The target is a DUF6894 domain-containing protein.

Target sequence: MPRFFFHIRTRDGQLLKDPEGQECANLQVVEDDAMASAKEILAEGLLAGKPLLTGNSFEIFDERDVLVLEFPFSRAAEKPGARP

Starting nanobody, numbered sequentially rather than by an antibody scheme: EVQLVESGGGVVQPGGSLRLSCAASGFTSSGYPMYWYRQAAGIERELIASITSSGSTNYVDSVKGRFTISRDNSENTMYLQMNSLRAEDTGLYYCARLLYPRRGFLGFNPEDFLYWGQGTLVTVSS

All structures and binding outcomes here are computed predictions, and none has been checked by experiment.

## Trial 1

What follows from P33L/L106R/F108P/D112N, with one substitution in CDR1 and three in CDR3?

Prediction: The set is deleterious, so the starting nanobody remains the working design. Neither version settles reliably on the target, leaving no contacts to compare. CDR3 trades two large hydrophobic side chains for a charge and a proline, but no single substitution can be blamed.

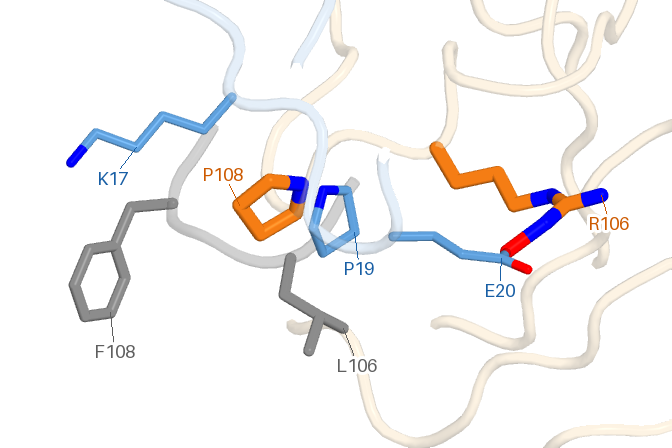
L106R/F108P near target K17, P19 and E20 in superimposed designs, with old side chains gray, new ones orange and target residues blue. Here and below, any dashes link polar atoms that lie close in one sampled model; only those that persist from model to model count as bonds in the text.

## Trial 2

How does the nanobody fare with R102N/G104D/P110W/Y115R in CDR3?

Prediction: Modelled affinity is lower, and the substitutions are dropped. They redistribute charge and replace a glycine and a proline, residues that often shape a loop. With the binding mode uncertain both before and after, the cause remains open.

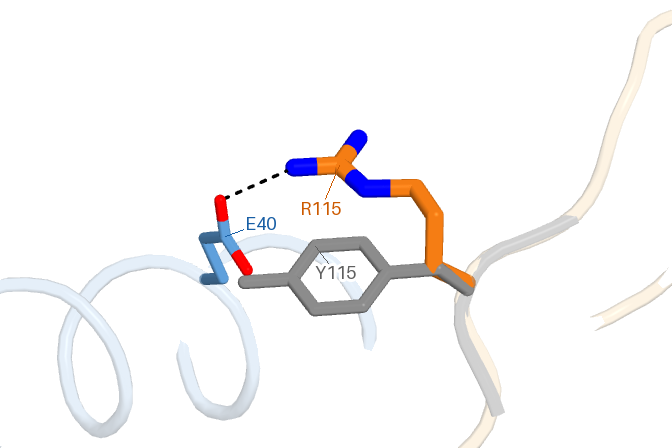
Y115R near target E40, with the designs superimposed.

## Trial 3

S54R/R102A adds an arginine to CDR2 and removes one from CDR3. What is the effect?

Prediction: The pair is neutral and is not kept. Net charge stays the same, and neither design is placed well enough to show what either arginine touches.

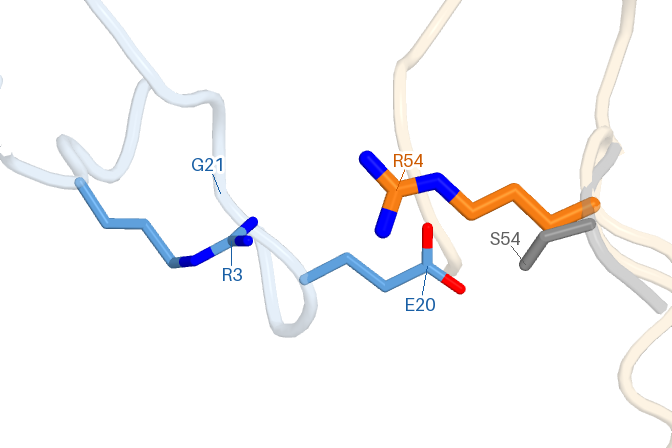
S54R with target R3, E20 and G21.

## Trial 4

What if two adjacent hydrophobic CDR3 residues become arginines, through F105R/L106R?

Prediction: The modelled interface deteriorates, and the working design keeps F105 and L106. This stretch of the loop may need nonpolar side chains, although neither model offers trustworthy contacts to support that reading.

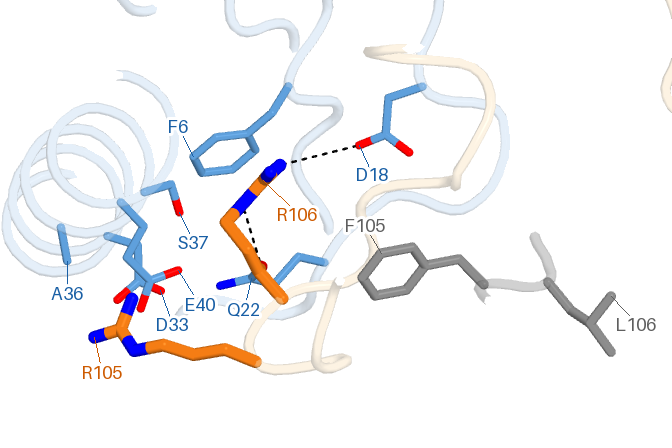
F105R/L106R in superimposed designs, near target residues including F6, D18, D33 and E40.

## Trial 5

Does L99K/R102I, which moves a positive charge along CDR3, change predicted binding?

Prediction: Expected affinity is lower, so the starting sequence stays. The loop's overall composition hardly changes, which suggests that the placement of charged and hydrophobic groups matters. There is no dependable binding geometry to explain more.

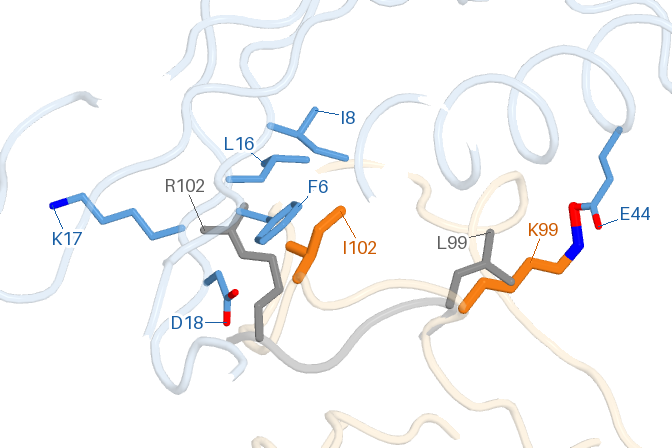
L99K/R102I in superimposed designs, near target residues including F6, I8, L16 and E44.

## Trial 6

What comes of exchanging two CDR3 rings for different ones, with F105W/Y115H?

Prediction: Computed affinity is about the same, and the pair is not carried forward. Unlike the working design, however, this variant has a well-defined position on the target. Binder W105 lies against target I8, L16, K17, D18 and I41 and hydrogen-bonds to the backbone of target F6, while binder H115 only grazes target A48. Plausible contacts alone do not guarantee a better result.

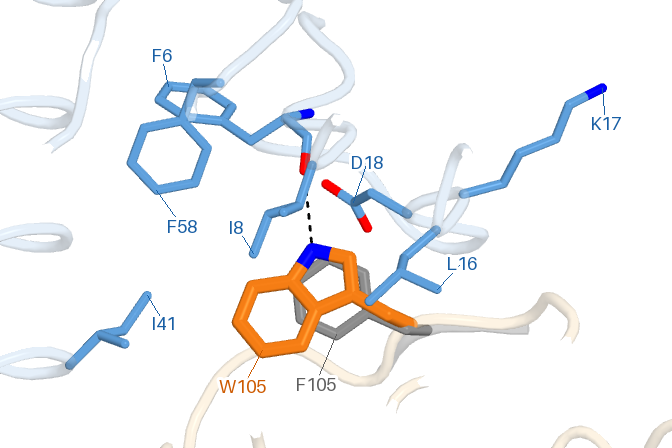
F105W among target residues including F6, I8, L16 and I41.

## Trial 7

F108I/Y115W makes one CDR3 side chain smaller and another larger. How does the interface respond?

Prediction: The modelled interface improves, and this variant becomes the working design. Where the starting nanobody has no reliable placement, I108 now rests against target Q14, L15 and L16, and W115 against target L47 and A48. A branched aliphatic group and a broad indole ring both suit contact with nonpolar side chains. They may anchor the loop at two separate places, though their shares of the gain cannot be separated.

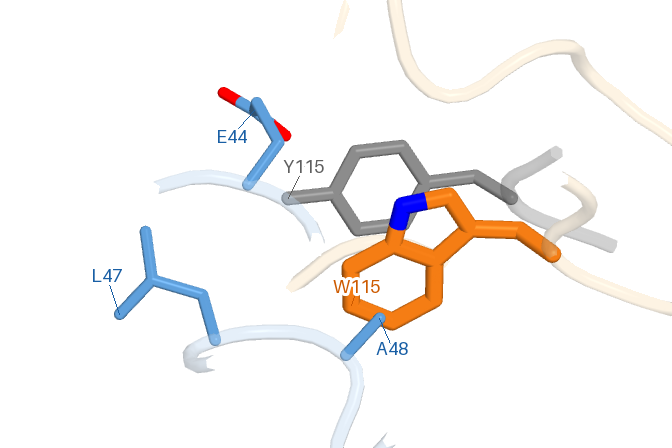
Y115W beside target E44, L47 and A48.

## Trial 8

What is the combined effect of S54R/P101K/F105L/D112N, spanning CDR2 and CDR3?

Prediction: Modelled affinity is higher, and all four substitutions enter the working design.

The contacts do not readily explain why. Binder L105 covers target I8 and L16, as F105 does. Binder K101 only brushes target E40, against which P101 sits more fully, and N112 adds a faint contact with target P51 to those with K50 and L53. In CDR2, the hydrogen bond from S54 to target E20 gives way to an arginine close to the like-charged target R3. A change in loop shape might outweigh these apparent costs.

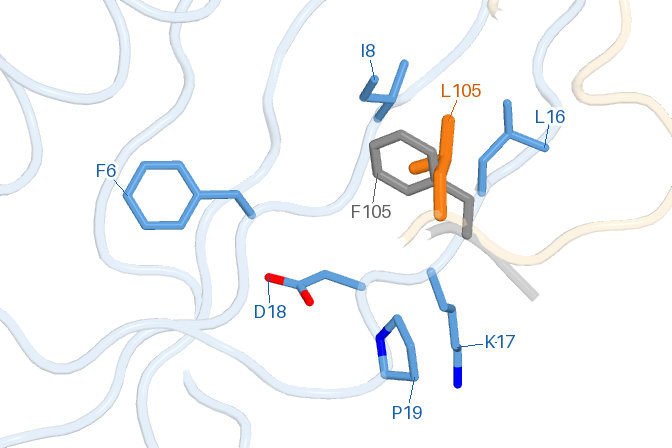
F105L with nearby target residues including F6, I8, L16 and P19.

## Trial 9

What happens when two CDR3 leucines are replaced through L99G/L105R?

Prediction: The pair is strongly deleterious and is discarded. In the working design, L99 leans on target E44 and L105 on target I8 and L16, whereas the variant has no dependable binding mode at all. Glycine removes a packing side chain, and arginine brings charge to a hydrophobic patch. Either could account for the loss.

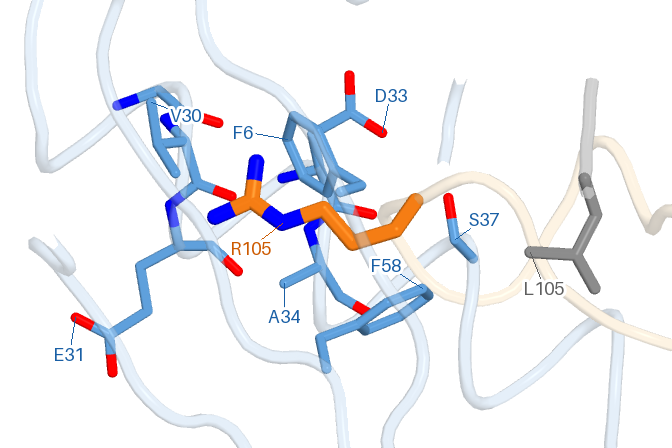
L105R in superimposed designs, with target residues including F6, D33, S37 and F58.

## Trial 10

How does removing a CDR3 side chain with R102G affect the design?

Prediction: The modelled interface improves, and G102 is kept. Binder R102 forms a salt bridge with target D33, while the glycine makes only a glancing contact with target E20, so the direct contacts do not account for the gain. Glycine may permit a more favorable turn or leave room for neighboring residues. A salt bridge is not always worth the cost of positioning and desolvating its partners.

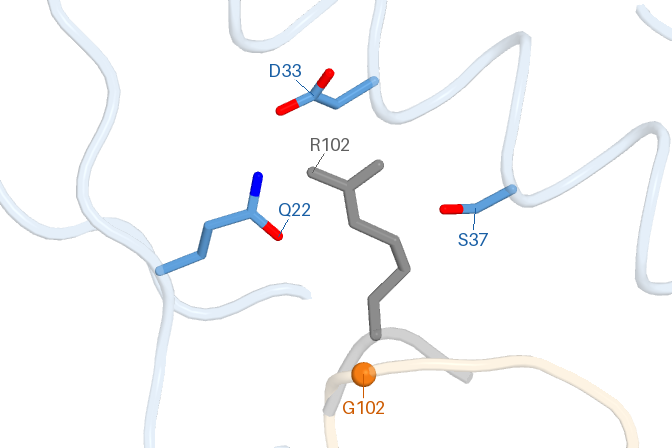
R102G with target Q22, D33 and S37.

## Trial 11

G104Y puts an aromatic ring on a CDR3 glycine. What results?

Prediction: Computed affinity is lower, and the working design is unchanged. Binder G104 skims target K17, D18 and P19. The tyrosine makes fuller contact with P19, but binder R103 loses its packing against target D18. Aromatic rings often pair well with proline, yet in this sequence the new contact apparently fails to repay the accompanying adjustment of the loop.

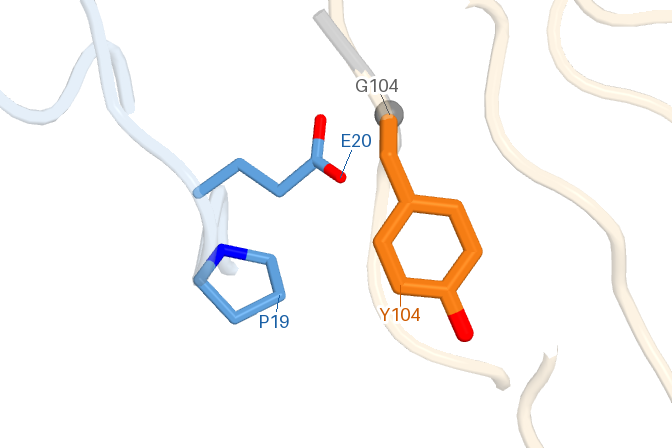
G104Y next to target P19 and E20.

## Trial 12

What do two new acidic residues in CDR3, P110D/L114E, do to the interface?

Prediction: The modelled interface deteriorates sharply, and neither substitution is retained. Beforehand, binder P110 lightly touches target L16, and the backbone of binder L114 hydrogen-bonds to target K50. Afterward, the nanobody cannot be placed with confidence. A nearby lysine evidently does not ensure that acids will help. Lost proline rigidity or added charge beside nonpolar surface could be responsible.

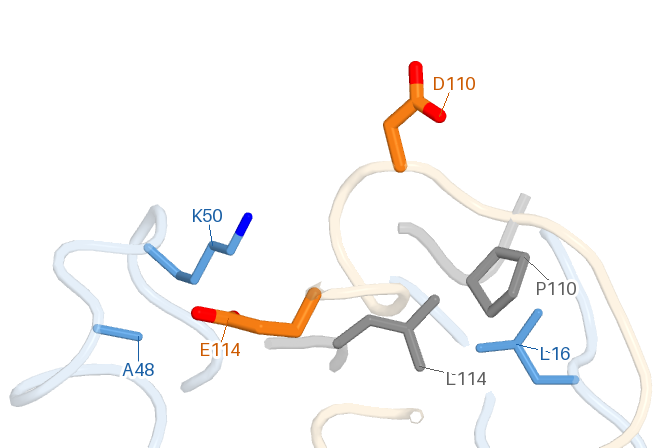
P110D/L114E with target L16, A48 and K50.

## Trial 13

R54K/L99N keeps a positive charge in CDR2 and makes a CDR3 position polar. How does it fare?

Prediction: Expected affinity is far lower, so R54 and L99 stay. In the current working design, R54 lies along target E20, forms a salt bridge with it and hydrogen-bonds to the backbone of target G21. Lysine retains the packing and the unfavorable proximity to target R3, but loses both polar interactions.

Binder N99 still meets target E44, as leucine does, while binder F113 loses contact with target F73. The damage may therefore involve both loops, and it cannot be assigned to one substitution.

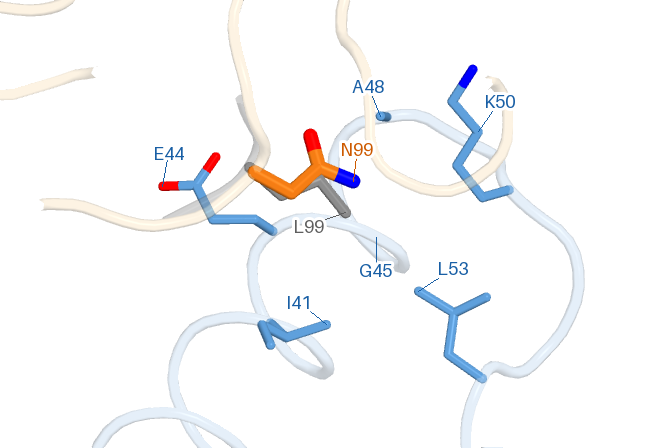
L99N with target residues including I41, E44, A48 and L53.

## Trial 14

What happens with P33A/G104Y, which pairs a CDR1 substitution with the CDR3 tyrosine?

Prediction: The combination is beneficial and becomes the working design. As in trial 11, binder Y104 sits against target P19, replacing glycine's light contacts, and binder R103 gives up its packing on target D18.

The two variants differ only by P33A, so alanine makes the difference when Y104 is present. Neither proline nor alanine at binder position 33 touches the target consistently, which points to an indirect effect, perhaps on how the loops fit together. Whether P33A would help alone is untested.

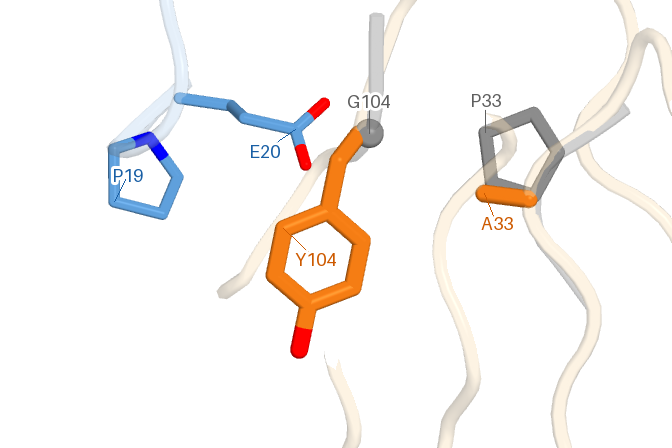
P33A/G104Y with target P19 and E20.

## Trial 15

How does the design respond to Y100D/W115Y at two aromatic CDR3 positions?

Prediction: The pair is neutral, and the working design stays as it is. Binder D100 contacts target E40 and I41, as the tyrosine does. Binder Y115 loses tryptophan's contact with target L47 but keeps A48, and it adds packing and hydrogen bonds to target E44, including its backbone.

Elsewhere, binder R103 trades its contact with target F6 and its salt bridge to D33 for contact with F58, and binder Y104 reaches target E20. These gains and losses plausibly cancel.

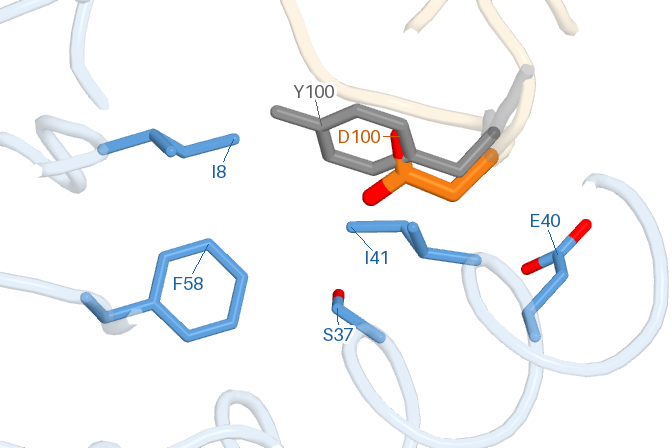
Y100D with target I8, S37, E40, I41 and F58.

## Trial 16

What does the polar exchange S30N in CDR1 do?

Prediction: Modelled affinity is essentially unchanged, and S30 is retained. Neither serine nor asparagine makes a lasting contact with the target, which probably explains the indifference.

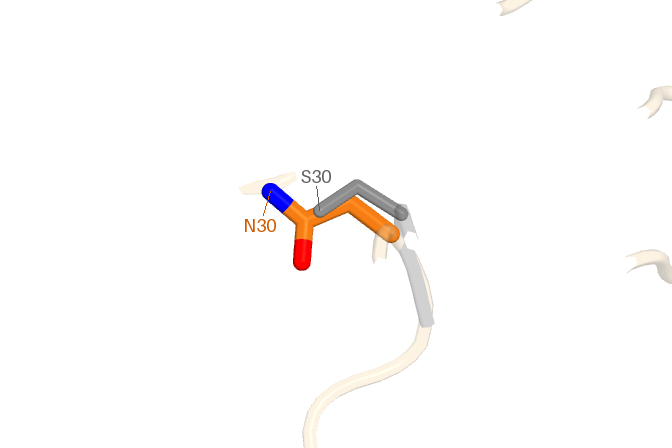
S30N, with no target residue close enough to be drawn.

## Trial 17

Y100F removes a single hydroxyl group from CDR3. What is the consequence?

Prediction: The substitution is deleterious and is left out. Phenylalanine preserves the contacts with target E40 and I41 and even adds target I8, so lost contacts are not the explanation. Since aspartate is tolerated here alongside W115Y, a polar group may suit this partly charged surface better than a wholly nonpolar ring, although no specific hydrogen bond supports the idea.

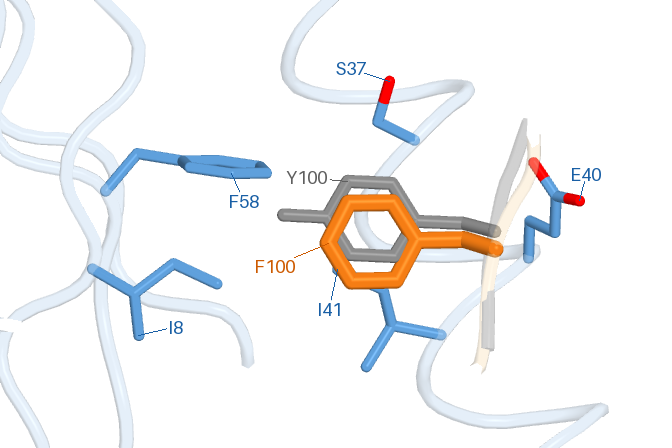
Y100F with target I8, S37, E40, I41 and F58.

## Trial 18

What is the outcome of F113N, which replaces a CDR3 ring with a small amide?

Prediction: Computed affinity is much lower, and F113 stays. The phenylalanine nestles among target I8, L16, I41, L53, N56 and F73, a largely hydrophobic pocket. With asparagine, the nanobody no longer has a well-defined position on the target. The amide is probably too small and too polar to fill the pocket, and this single substitution marks F113 as a likely anchor.

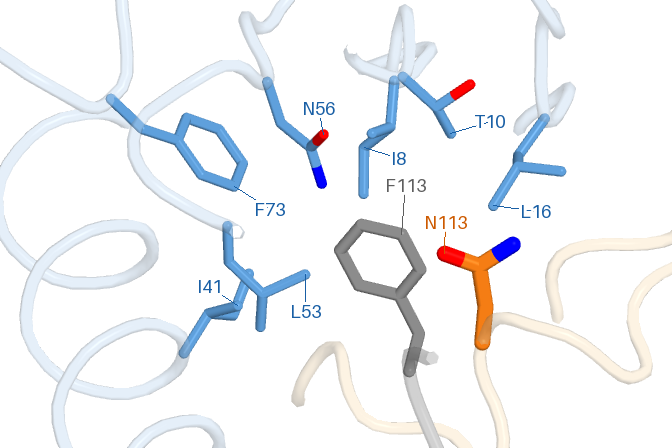
F113N among target I8, T10, L16, I41, L53, N56 and F73.

## The resulting design

The best design overall is that of trial 14, carrying P33A/S54R/P101K/R102G/G104Y/F105L/F108I/D112N/Y115W. Its interface is modelled with confidence, and its predicted affinity is far higher than that of the starting nanobody.

Final sequence: EVQLVESGGGVVQPGGSLRLSCAASGFTSSGYAMYWYRQAAGIERELIASITSRGSTNYVDSVKGRFTISRDNSENTMYLQMNSLRAEDTGLYYCARLLYKGRYLLGINPENFLWWGQGTLVTVSS

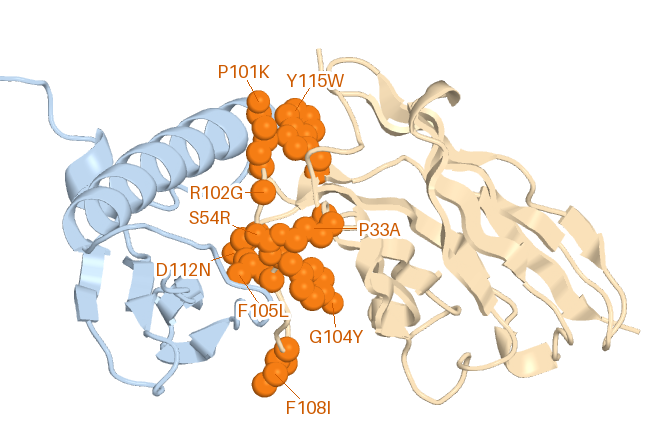
The whole final complex, with the target pale blue, the binder pale orange and side chains that differ from the start as orange spheres.

## What this target wants from a binder

The predictions favor a CDR3 that covers the target's nonpolar surface. The clearest requirement is a large hydrophobic side chain at binder position 113, where phenylalanine occupies the pocket around target I8, L16, I41 and F73. Binder L105 also covers target I8 and L16, and W115 lies on target L47 and A48. Tyrosine at 115 is tolerated together with Y100D.

Polar interactions surround this core. In CDR2, T52 and R54 engage target E20, with arginine making bonds that lysine does not reproduce. Binder R97 and R103 form salt bridges with target E44 and D33, respectively, though neither is tested by substitution. The binder's backbone also contributes, bonding from K101 to target E40, from L106 to target K17, and from E111 and L114 to target K50.

Among the supporting binder positions, the models favor tyrosine over phenylalanine at 100, glycine over arginine at 102, and tyrosine at 104 when alanine accompanies it at 33. Leucine at 99 appears worth keeping, since every variant that replaces it fares worse, although each carries a second substitution.

The predictions argue against a small polar residue at 113 and, on the evidence of paired substitutions, against arginine at 105 or acids at 110 and 114. They favor keeping the hydrophobic contacts intact and placing charges around them, where the target offers a partner within reach.